The target is NigD-like protein: MKTLKSILFIAGVFLTSLTFHSCLDDDGYSLDKFWIEPATVVPINDNSFYLRTDDGSTLWPAAPIYIHYEAKERQRAWVNYTILGDSIGNYSHSIKINGISDILTKDIAKNLGDENDSVYGTDPVSIKNPKQDIWISDNFLNILFRMNYGGSKKHFVNVIQPDEKNPYLLEFRHNAYFDPAVTSTEGLVCFRMESLPDTNGKTVTLTLRVKTFEGEKEYTLEYNSDKQESSDNSKSINMTGDMDNLE

The starting minibinder is: HARFRGIKLDPATQKLFKKALSLVFSDDEKDNAEIEALISKLAKRSDDNEDARILLRFLRRIFFDHIGLDDD

The two are predicted to dock like this:
């Protein structure tokens, strides 16, 4: 009994140490070099996936060998990664995943008519930089928004199509559930746009209506249901540091 | 990547960010109090460092998506 428990503990510690070491320590690149950005998860088969960044780059996760992450179709994720190599097969880069966590990714919600206000709410948000903070990639509508947050309850955010005659008019909805306003915070939410009509290779105008602290505003975007990439890379970050910077 | 931005941090601040990011990406509710404490420490260290402020903004976005938004 003791010997079996000791072997299991040693093996567990060894596996944990190797996994931790592989995730955090990569001599191929500087340990301090990594990117953090949204990406689309693209499953390949039962046990593998790749990532597509919003600039159209494709990332092959060569490390760690074992990662605790369930890849799902039509899912957006925050990914923290280190580039191991450029150009591998059909991929732009081979990467080490340092962390991956799902971004709240939802379908456009069902229009409930008179019940929209009670279910989806009418609480305001703000869009600090609309040209940068509202973007389309891989047929997702991505919205970076600011809101008041008190922490008493999780807030409910949705996009609806309020007008059947104009399926490219969308409305952002926020239900704070009467959470007291204590601080201002930012959130990122992604909406699958598959419920919208296919644009059939054409570009149409998408309108997003948002109730803001300054009243209702409408933001417009170009939308092509076949376009995978966005030209705006402001949502990515690269981190580089000197590990031996000891003054 | 078409765009590349280096962020320079002192070693102590870098270690705090690496810990905070690791905990946030693992998304375990038992770590929330530790993550909040790390964010508070990092906020103090970010006042004079634009690179640290940028990284803290991403850390807060990722953390808030986990604790503040309802999927139901």
């Amino acid at each position: 009994m003791k010997t079996l428990k000791s072997i299991l503990f040693i093996a567990g510690v060894f596996l944990t140490s190797l996994t931790f070491h592989s995730c955090l320590d990569d001599d191929g690149y500087s340990l301090d070099k990594f990117w953090i950005e949204p990406a689309t998860v693209v499953p390949i088969n039962d046990n593998s996936f790749y990532l597509r960044t919003d600039d159209g780059s494709t990332l092959w996760p060569a490390a760690p060998i074992y990662i605790h992450y369930e890849a799902k179709e039509r899912q957006r994720a925050w990914v923290n990664y280190t580039i191991l190599g450029d150009s591998i097969g059909n991929y732009s880069h081979s990467i080490k995943i340092n962390g991956i966590s799902d971004i709240l990714t939802k379908d456009i919600a069902k229009n409930l008519g008179d019940e929209n206000d009670s279910v989806y709410g009418t609480d305001p948000v703000s869009i600090k930089n609309p040209k940068q903070d509202i973007w389309i990639s891989d047929n997702f509508l991505n919205i970076l928004f600011r809101m008041n947050y008190g922490g008493s309850k999780k807030h409910f955010v949705n996009v609806i199509q309020p007008d059947e005659k104009n399926p490219y008019l969308l409305e952002f909805r926020h239900n704070a559930y009467f959470d007291p306003a204590v601080t201002s915070t930012e959130g990122l939410v992604c909406f699958r746009m598959e419920s919208l009509p296919d644009t059939n290779g054409k570009t149409v105008t998408l309108t997003l209506r948002v109730k803001t602290f300054e009243g209702e505003k409408e933001y417009t975007l170009e939308y092509n249901s076949d376009k995978q990439e966005s030209s705006d890379n402001s949502k990515s970050i690269n981190m580089t540091g000197d590990m031996d910077n000891l003054e | 990547h078409a765009r590349f931005r280096g962020i320079k941090l002192d070693p102590a601040t870098q270690k705090l960010f690496k810990k905070a990011l690791s905990l946030v990406f693992s998304d375990d509710e038992k770590d929330n109090a530790e993550i909040e404490a790390l964010i508070s420490k990092l906020a103090k260290r970010s006042d004079d460092n634009e690179d640290a402020r940028i990284l803290l903004r991403f850390l807060r976005r990722i953390f808030f998506d986990h604790i503040g938004l309802d999927d139901d």

All structures and binding outcomes here are predictions from modelled interfaces, not measurements.

The first trial puts valine in place of the binder's Arg5, which grazes the target, and isoleucine in place of Leu69, a loop residue resting on target Leu104, Phe145, Met147 and Val157. The predicted hold is looser, so the starting design remains the template. Val5 has no steady contact, and Ile69 loses Met147 and Val157, perhaps because branching nearer the backbone fits this hydrophobic patch poorly.

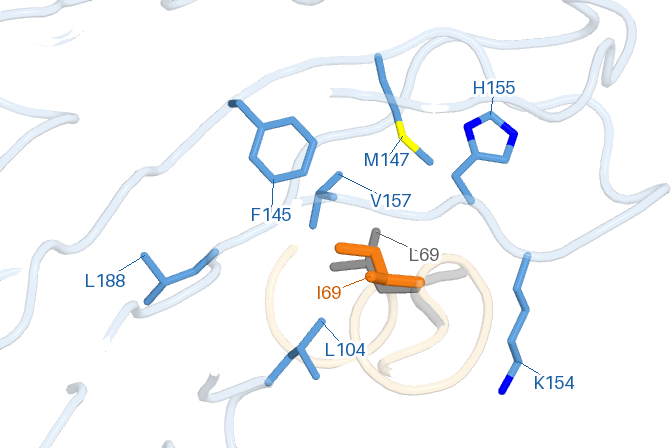
Isoleucine (orange) in place of Leu69 (gray), with target Leu104, Phe145, Met147 and Val157 (blue). Only one of the repeated predictions is pictured each time, with dashes for its possible hydrogen bonds; a bond that most other predictions lack is treated as absent in the text.

Next come histidine in place of Phe25, which covers target Trp78 to Asn80 and Gly99 to Ser101 from helix 1, and methionine in place of Gly68, whose backbone bonds to target His155. The modelled binder is far less sticky, with no reliable pose. Either a more polar ring or crowding at the former glycine could be responsible.

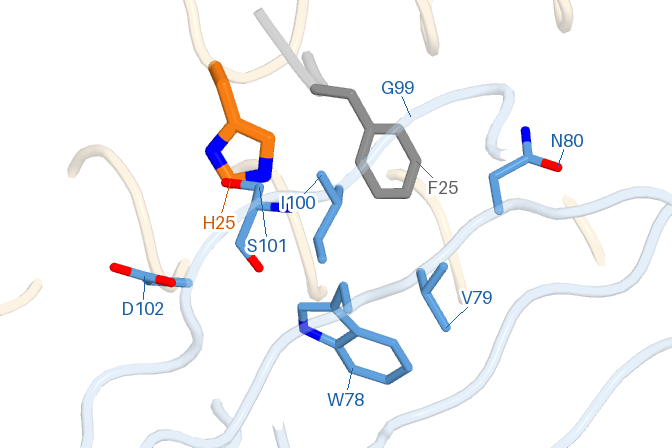
Histidine in place of Phe25, overlaid on the template's pose near target Trp78 and Ile100.

Glycine goes in place of both Gln14 and Asp71, which only brush the target. This likely leaves complex formation unaffected. Both glycines remain peripheral, suggesting there is little to lose, although binder Phe4 slips off target Trp35.

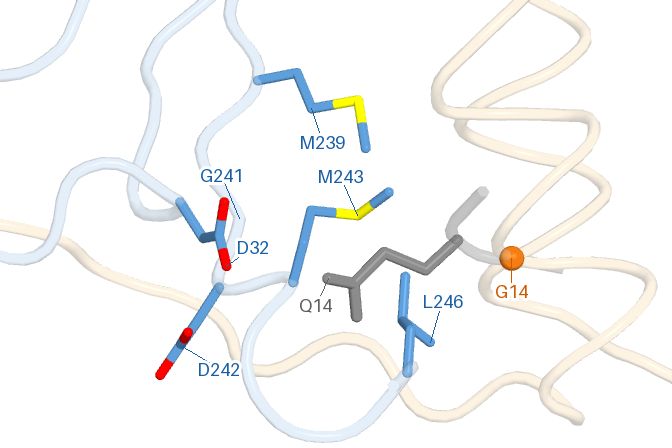
Glycine in place of Gln14, with target Met239 and Leu246.

As for glutamine in place of His66, which hydrogen-bonds to target Ser101 and Lys154, and proline in place of Asp70, whose backbone pairs with target His155, predicted binding ends up far worse. No dependable pose emerges. Disrupted hydrogen bonding at either position is plausible.

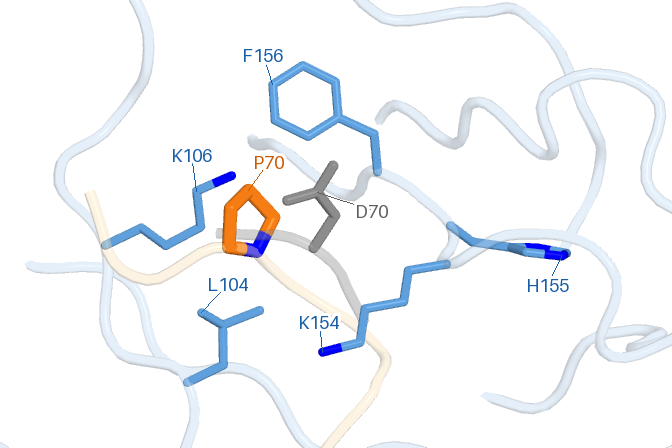
Proline in place of Asp70, overlaid on the template's pose near target Lys154 and His155.

When leucine in place of Asp65, which bonds to the backbone of target Leu188, is introduced with glutamate in place of Asp70, beside target Lys154, predicted binding weakens. In a shifted pose, Glu70 keeps its backbone bond to target His155 and reaches Phe156 and Tyr177. Leu65 meets target Trp78, but its side chain cannot hydrogen-bond, which may outweigh those gains.

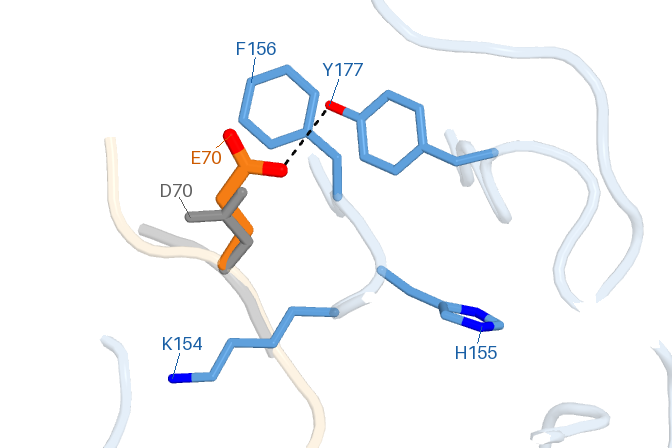
Glutamate in place of Asp70, with target His155, Phe156 and Tyr177.

At the binder's lightly engaged ends, glycine goes in place of His1 and asparagine in place of Asp72. The computed hold is tighter, and both substitutions enter the template. Gly1 has no steady partner, while Asn72 gains a backbone hydrogen bond to target Lys106. That bond may help, though neither substitution is tested alone.

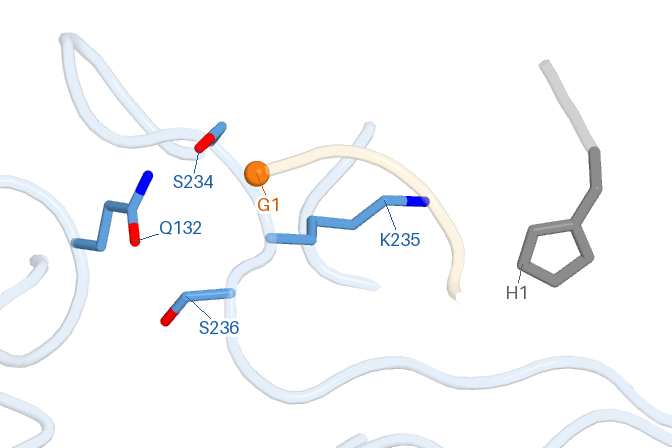
Glycine in place of His1 near target Lys235 and Ser236, with the old binder overlaid on the new pose.

The next trial has tyrosine in place of Phe64, which sits against target Met147, Tyr149 and Thr185 to Gly187, and proline in place of Leu69 on the neighboring hydrophobic patch. The binder is predicted to be far less sticky and cannot be placed reliably. A buried hydroxyl or a proline-constrained loop could each spoil the fit.

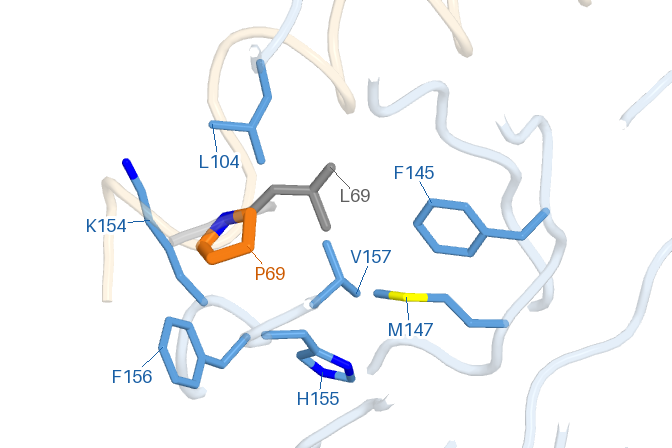
Proline in place of Leu69, overlaid on the template's pose near target Leu104 and Phe145.

Glutamate in place of Asp27, which skims target Ser101, comes with aspartate in place of His66, which bonds to that serine. The pair likely disfavors complex formation strongly. The binder shifts: Glu27 bonds to target His68, Asp66 has no steady partner, and Phe25 leaves target Trp78 to Asn80. A short, charged aspartate probably cannot do the histidine's job.

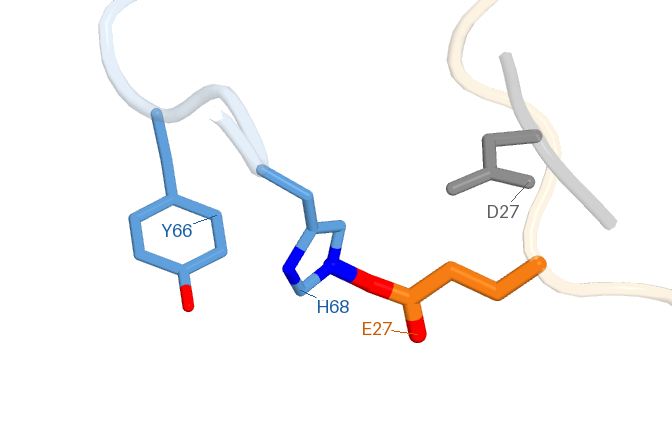
Glutamate in place of Asp27 near target Tyr66 and His68, with the old binder overlaid on the new pose.

Binder Arg61 lies on target Trp78 and Leu144 and forms a salt bridge with Glu186. With isoleucine in place of Arg61 and proline in place of Asp70, the backbone partner of target His155, predicted binding is about as good as before, and the template stays. Ile61 keeps the packing, while Pro70 loses the backbone bond. In the shifted pose, new salt bridges from binder Arg57 to target Glu186 and binder Asp71 to target Lys154 may compensate. Proline's tolerance here casts suspicion on Gln66 in the earlier pairing.

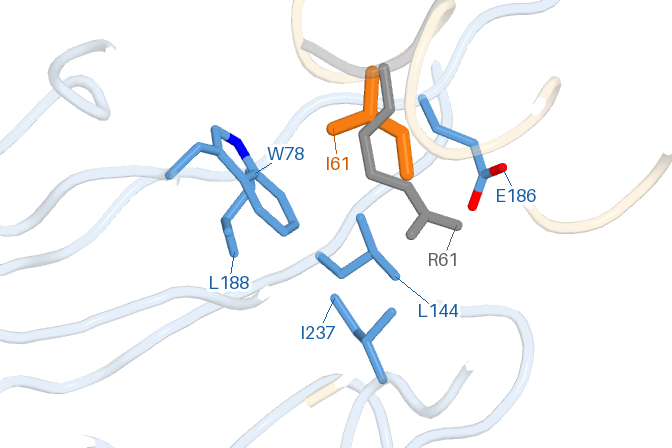
Isoleucine in place of Arg61, with target Trp78, Leu144 and Glu186.

When alanine goes in place of Gln14, now against target Met243, and proline in place of Phe64, against Met147 and Tyr149, modelled binding weakens greatly. The binder moves, and Ala14 reaches target Leu246 and Glu247, but Pro64 loses the ring's contacts and His66 its bond to target Ser101. Proline probably also distorts helix 3.

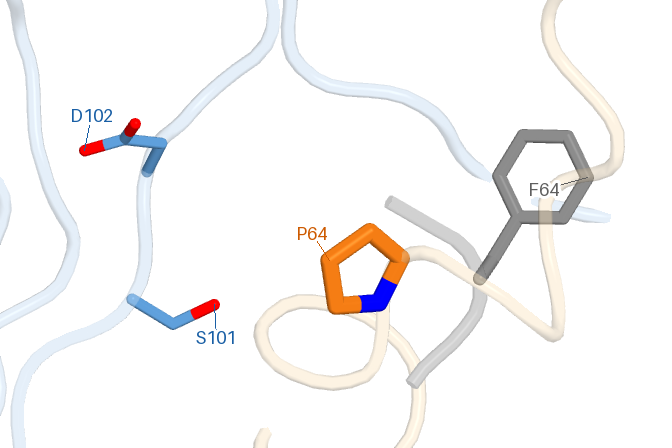
Proline in place of Phe64 near target Ser101 and Asp102, with the old binder overlaid on the new pose.

Next are proline in place of Lys8, a loop residue without steady contacts, and tyrosine in place of Phe25, on the target strands around Trp78 and Ile100. The predicted hold is far looser, with no trustworthy pose. That site may lack room for a hydroxyl, or proline may misshape the loop.

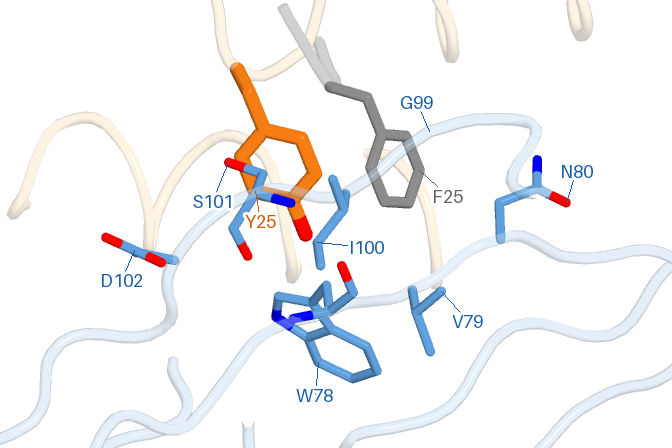
Tyrosine in place of Phe25, overlaid on the template's pose near target Trp78, Asn80 and Ile100.

Phenylalanine in place of His66, the partner of target Ser101, and tryptophan in place of Asp71, which grazes target Leu104, render the modelled binder far less sticky. Its placement is uncertain. Phenylalanine's ring cannot supply the hydrogen bond, though tryptophan's bulk may also matter.

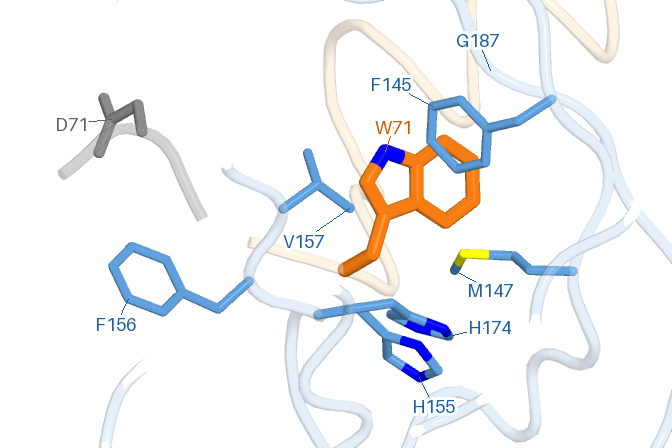
Tryptophan in place of Asp71, overlaid on the template's pose near target Phe145, Met147 and His155.

Valine in place of Phe64 and phenylalanine in place of Leu69 alter two residues that share target Met147. Together they likely disfavor complex formation heavily. The pose shifts, and although Phe69 adds target His155 and Gly187, Val64 hardly reaches its patch. Extra bulk at one site apparently cannot replace the ring at the other.

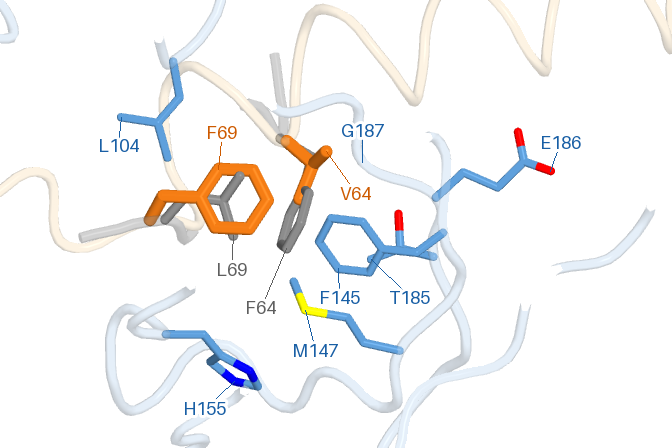
Phenylalanine in place of Leu69 and valine in place of Phe64, with target Phe145, Met147 and Glu186.

As for aspartate in place of Arg5 and leucine in place of Gly6, loop residues that just brush target Thr240, the binder is predicted to end up binding better. Both join the template. In a new pose, Asp5 meets target Asp32, while Leu6 nestles against Leu31 and Phe34 and pairs backbones with Leu31. Binder Gly1 and Ala2 gain backbone bonds to target Glu37 and Ile36. This pairing and hydrophobic burial plausibly outweigh bringing binder Arg3 near the like-charged target Lys33.

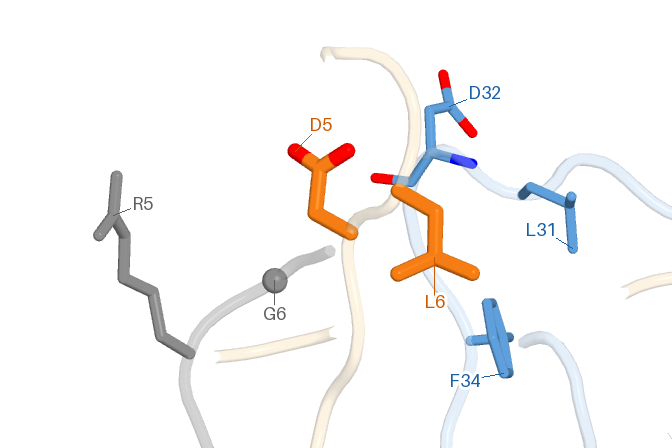
Aspartate in place of Arg5 and leucine in place of Gly6 near target Leu31, Asp32 and Phe34, with the old binder overlaid on the new pose.

When methionine goes in place of Leu21, which rests on target Phe34, and valine in place of the peripheral Asp71, predicted binding weakens sharply. Met21 meets target Tyr29 and Asn98 instead, Val71 has no steady contact, and binder Phe25 loses target Ile36 as the pose moves. Leucine's shape may help seat helix 1.

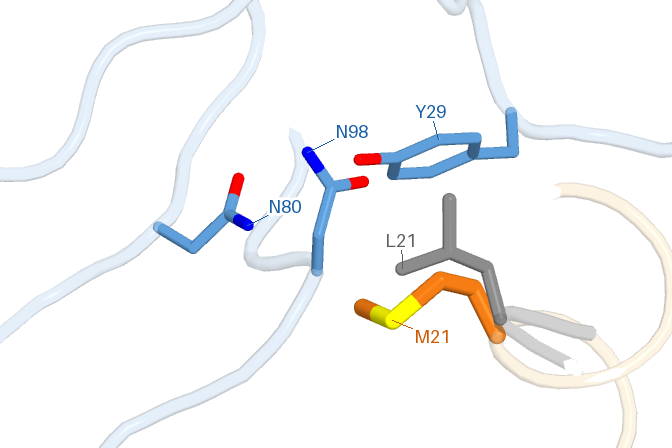
Methionine in place of Leu21 near target Tyr29 and Asn98, with the old binder overlaid on the new pose.

Another trial combines tyrosine in place of Leu21, on target Phe34, with histidine in place of Arg57, which bonds to target Met239 and forms a salt bridge with Asp244. The computed hold is looser. Tyr21 moves to target Ile36, and His57 to Glu186 and Leu246. Losing the salt bridge, or contacts around target Leu31 and Asp32, could explain it.

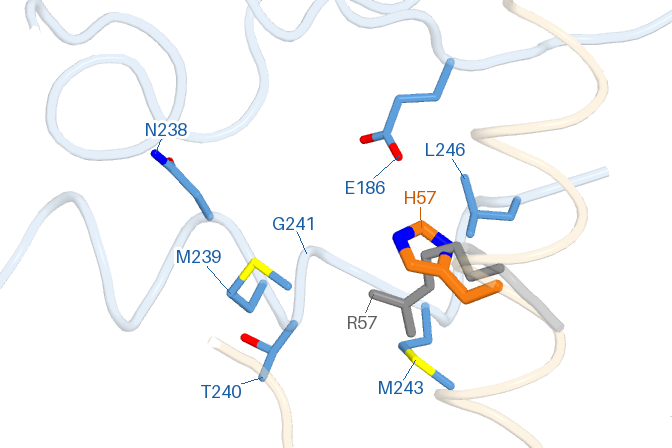
Histidine in place of Arg57, with target Glu186, Met239 and Leu246.

Aspartate in place of Ile54, now without steady contacts, and valine in place of Ile67, which skims target Tyr149 and Lys154, render the modelled binder no more or less sticky. Their contacts are unchanged, consistent with minor roles, and neither is carried forward.

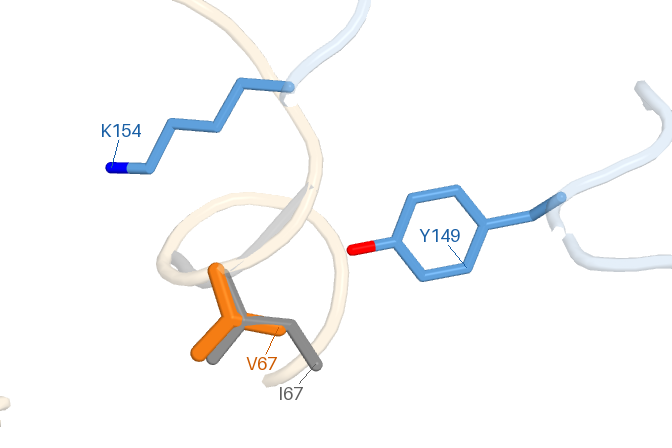
Valine in place of Ile67, with target Tyr149 and Lys154.

Leucine in place of Phe25, whose partners include target Ile36, Trp78 and Ile100, comes with alanine in place of Leu55, on target Phe34. This likely disfavors complex formation strongly. The pose shifts, Leu25 retains only target Gly99, and Ala55 loses contact. Both side chains seem too small to fill their sites.

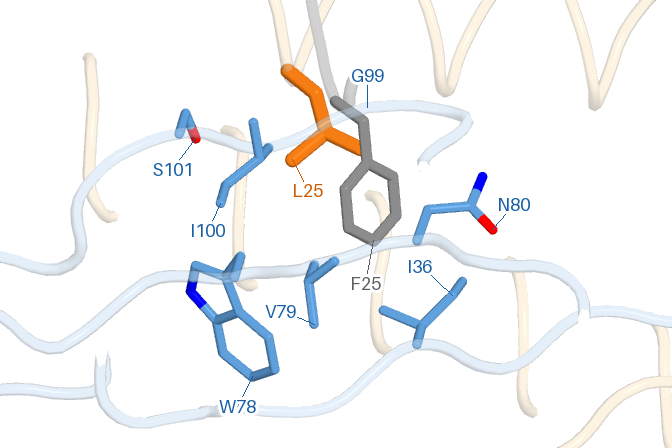
Leucine in place of Phe25, with target Ile36, Trp78 and Gly99.

The best design by predicted binding carries Gly1, Asp5, Leu6 and Asn72: GARFDLIKLDPATQKLFKKALSLVFSDDEKDNAEIEALISKLAKRSDDNEDARILLRFLRRIFFDHIGLDDN

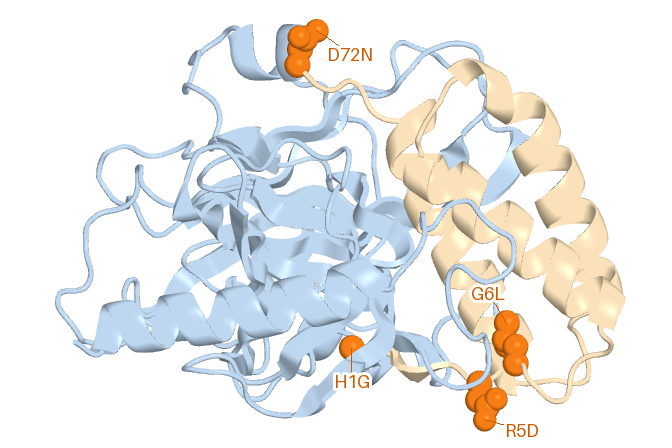
The final complex, with the target pale blue, the binder pale orange and side chains that differ from the start as orange spheres.

Against this target, the predictions favor closely fitted hydrophobic side chains: phenylalanine at binder position 25 against target Trp78 and Ile100, phenylalanine at 64 against Met147 and Tyr149, leucine at 69 against Leu104 and Phe145, and leucines at 6, 21 and 55 around Phe34. They also favor backbone pairing from the binder's N-terminal stretch to target Leu31, Phe34 and Ile36, and from Gly68 to target His155. The preferred polar links join binder His66 to target Ser101, Asp65 to the backbone of target Leu188, and possibly Arg57 to target Asp244.

Binder positions 14, 54 and 67 look tolerant, and 61 and 70 can change together. The predictions argue against shrinking either key phenylalanine or making it more polar, replacing His66 or Leu21, and putting proline at 64 or 69. Because the substitutions all come in pairs, each single-position preference remains an inference.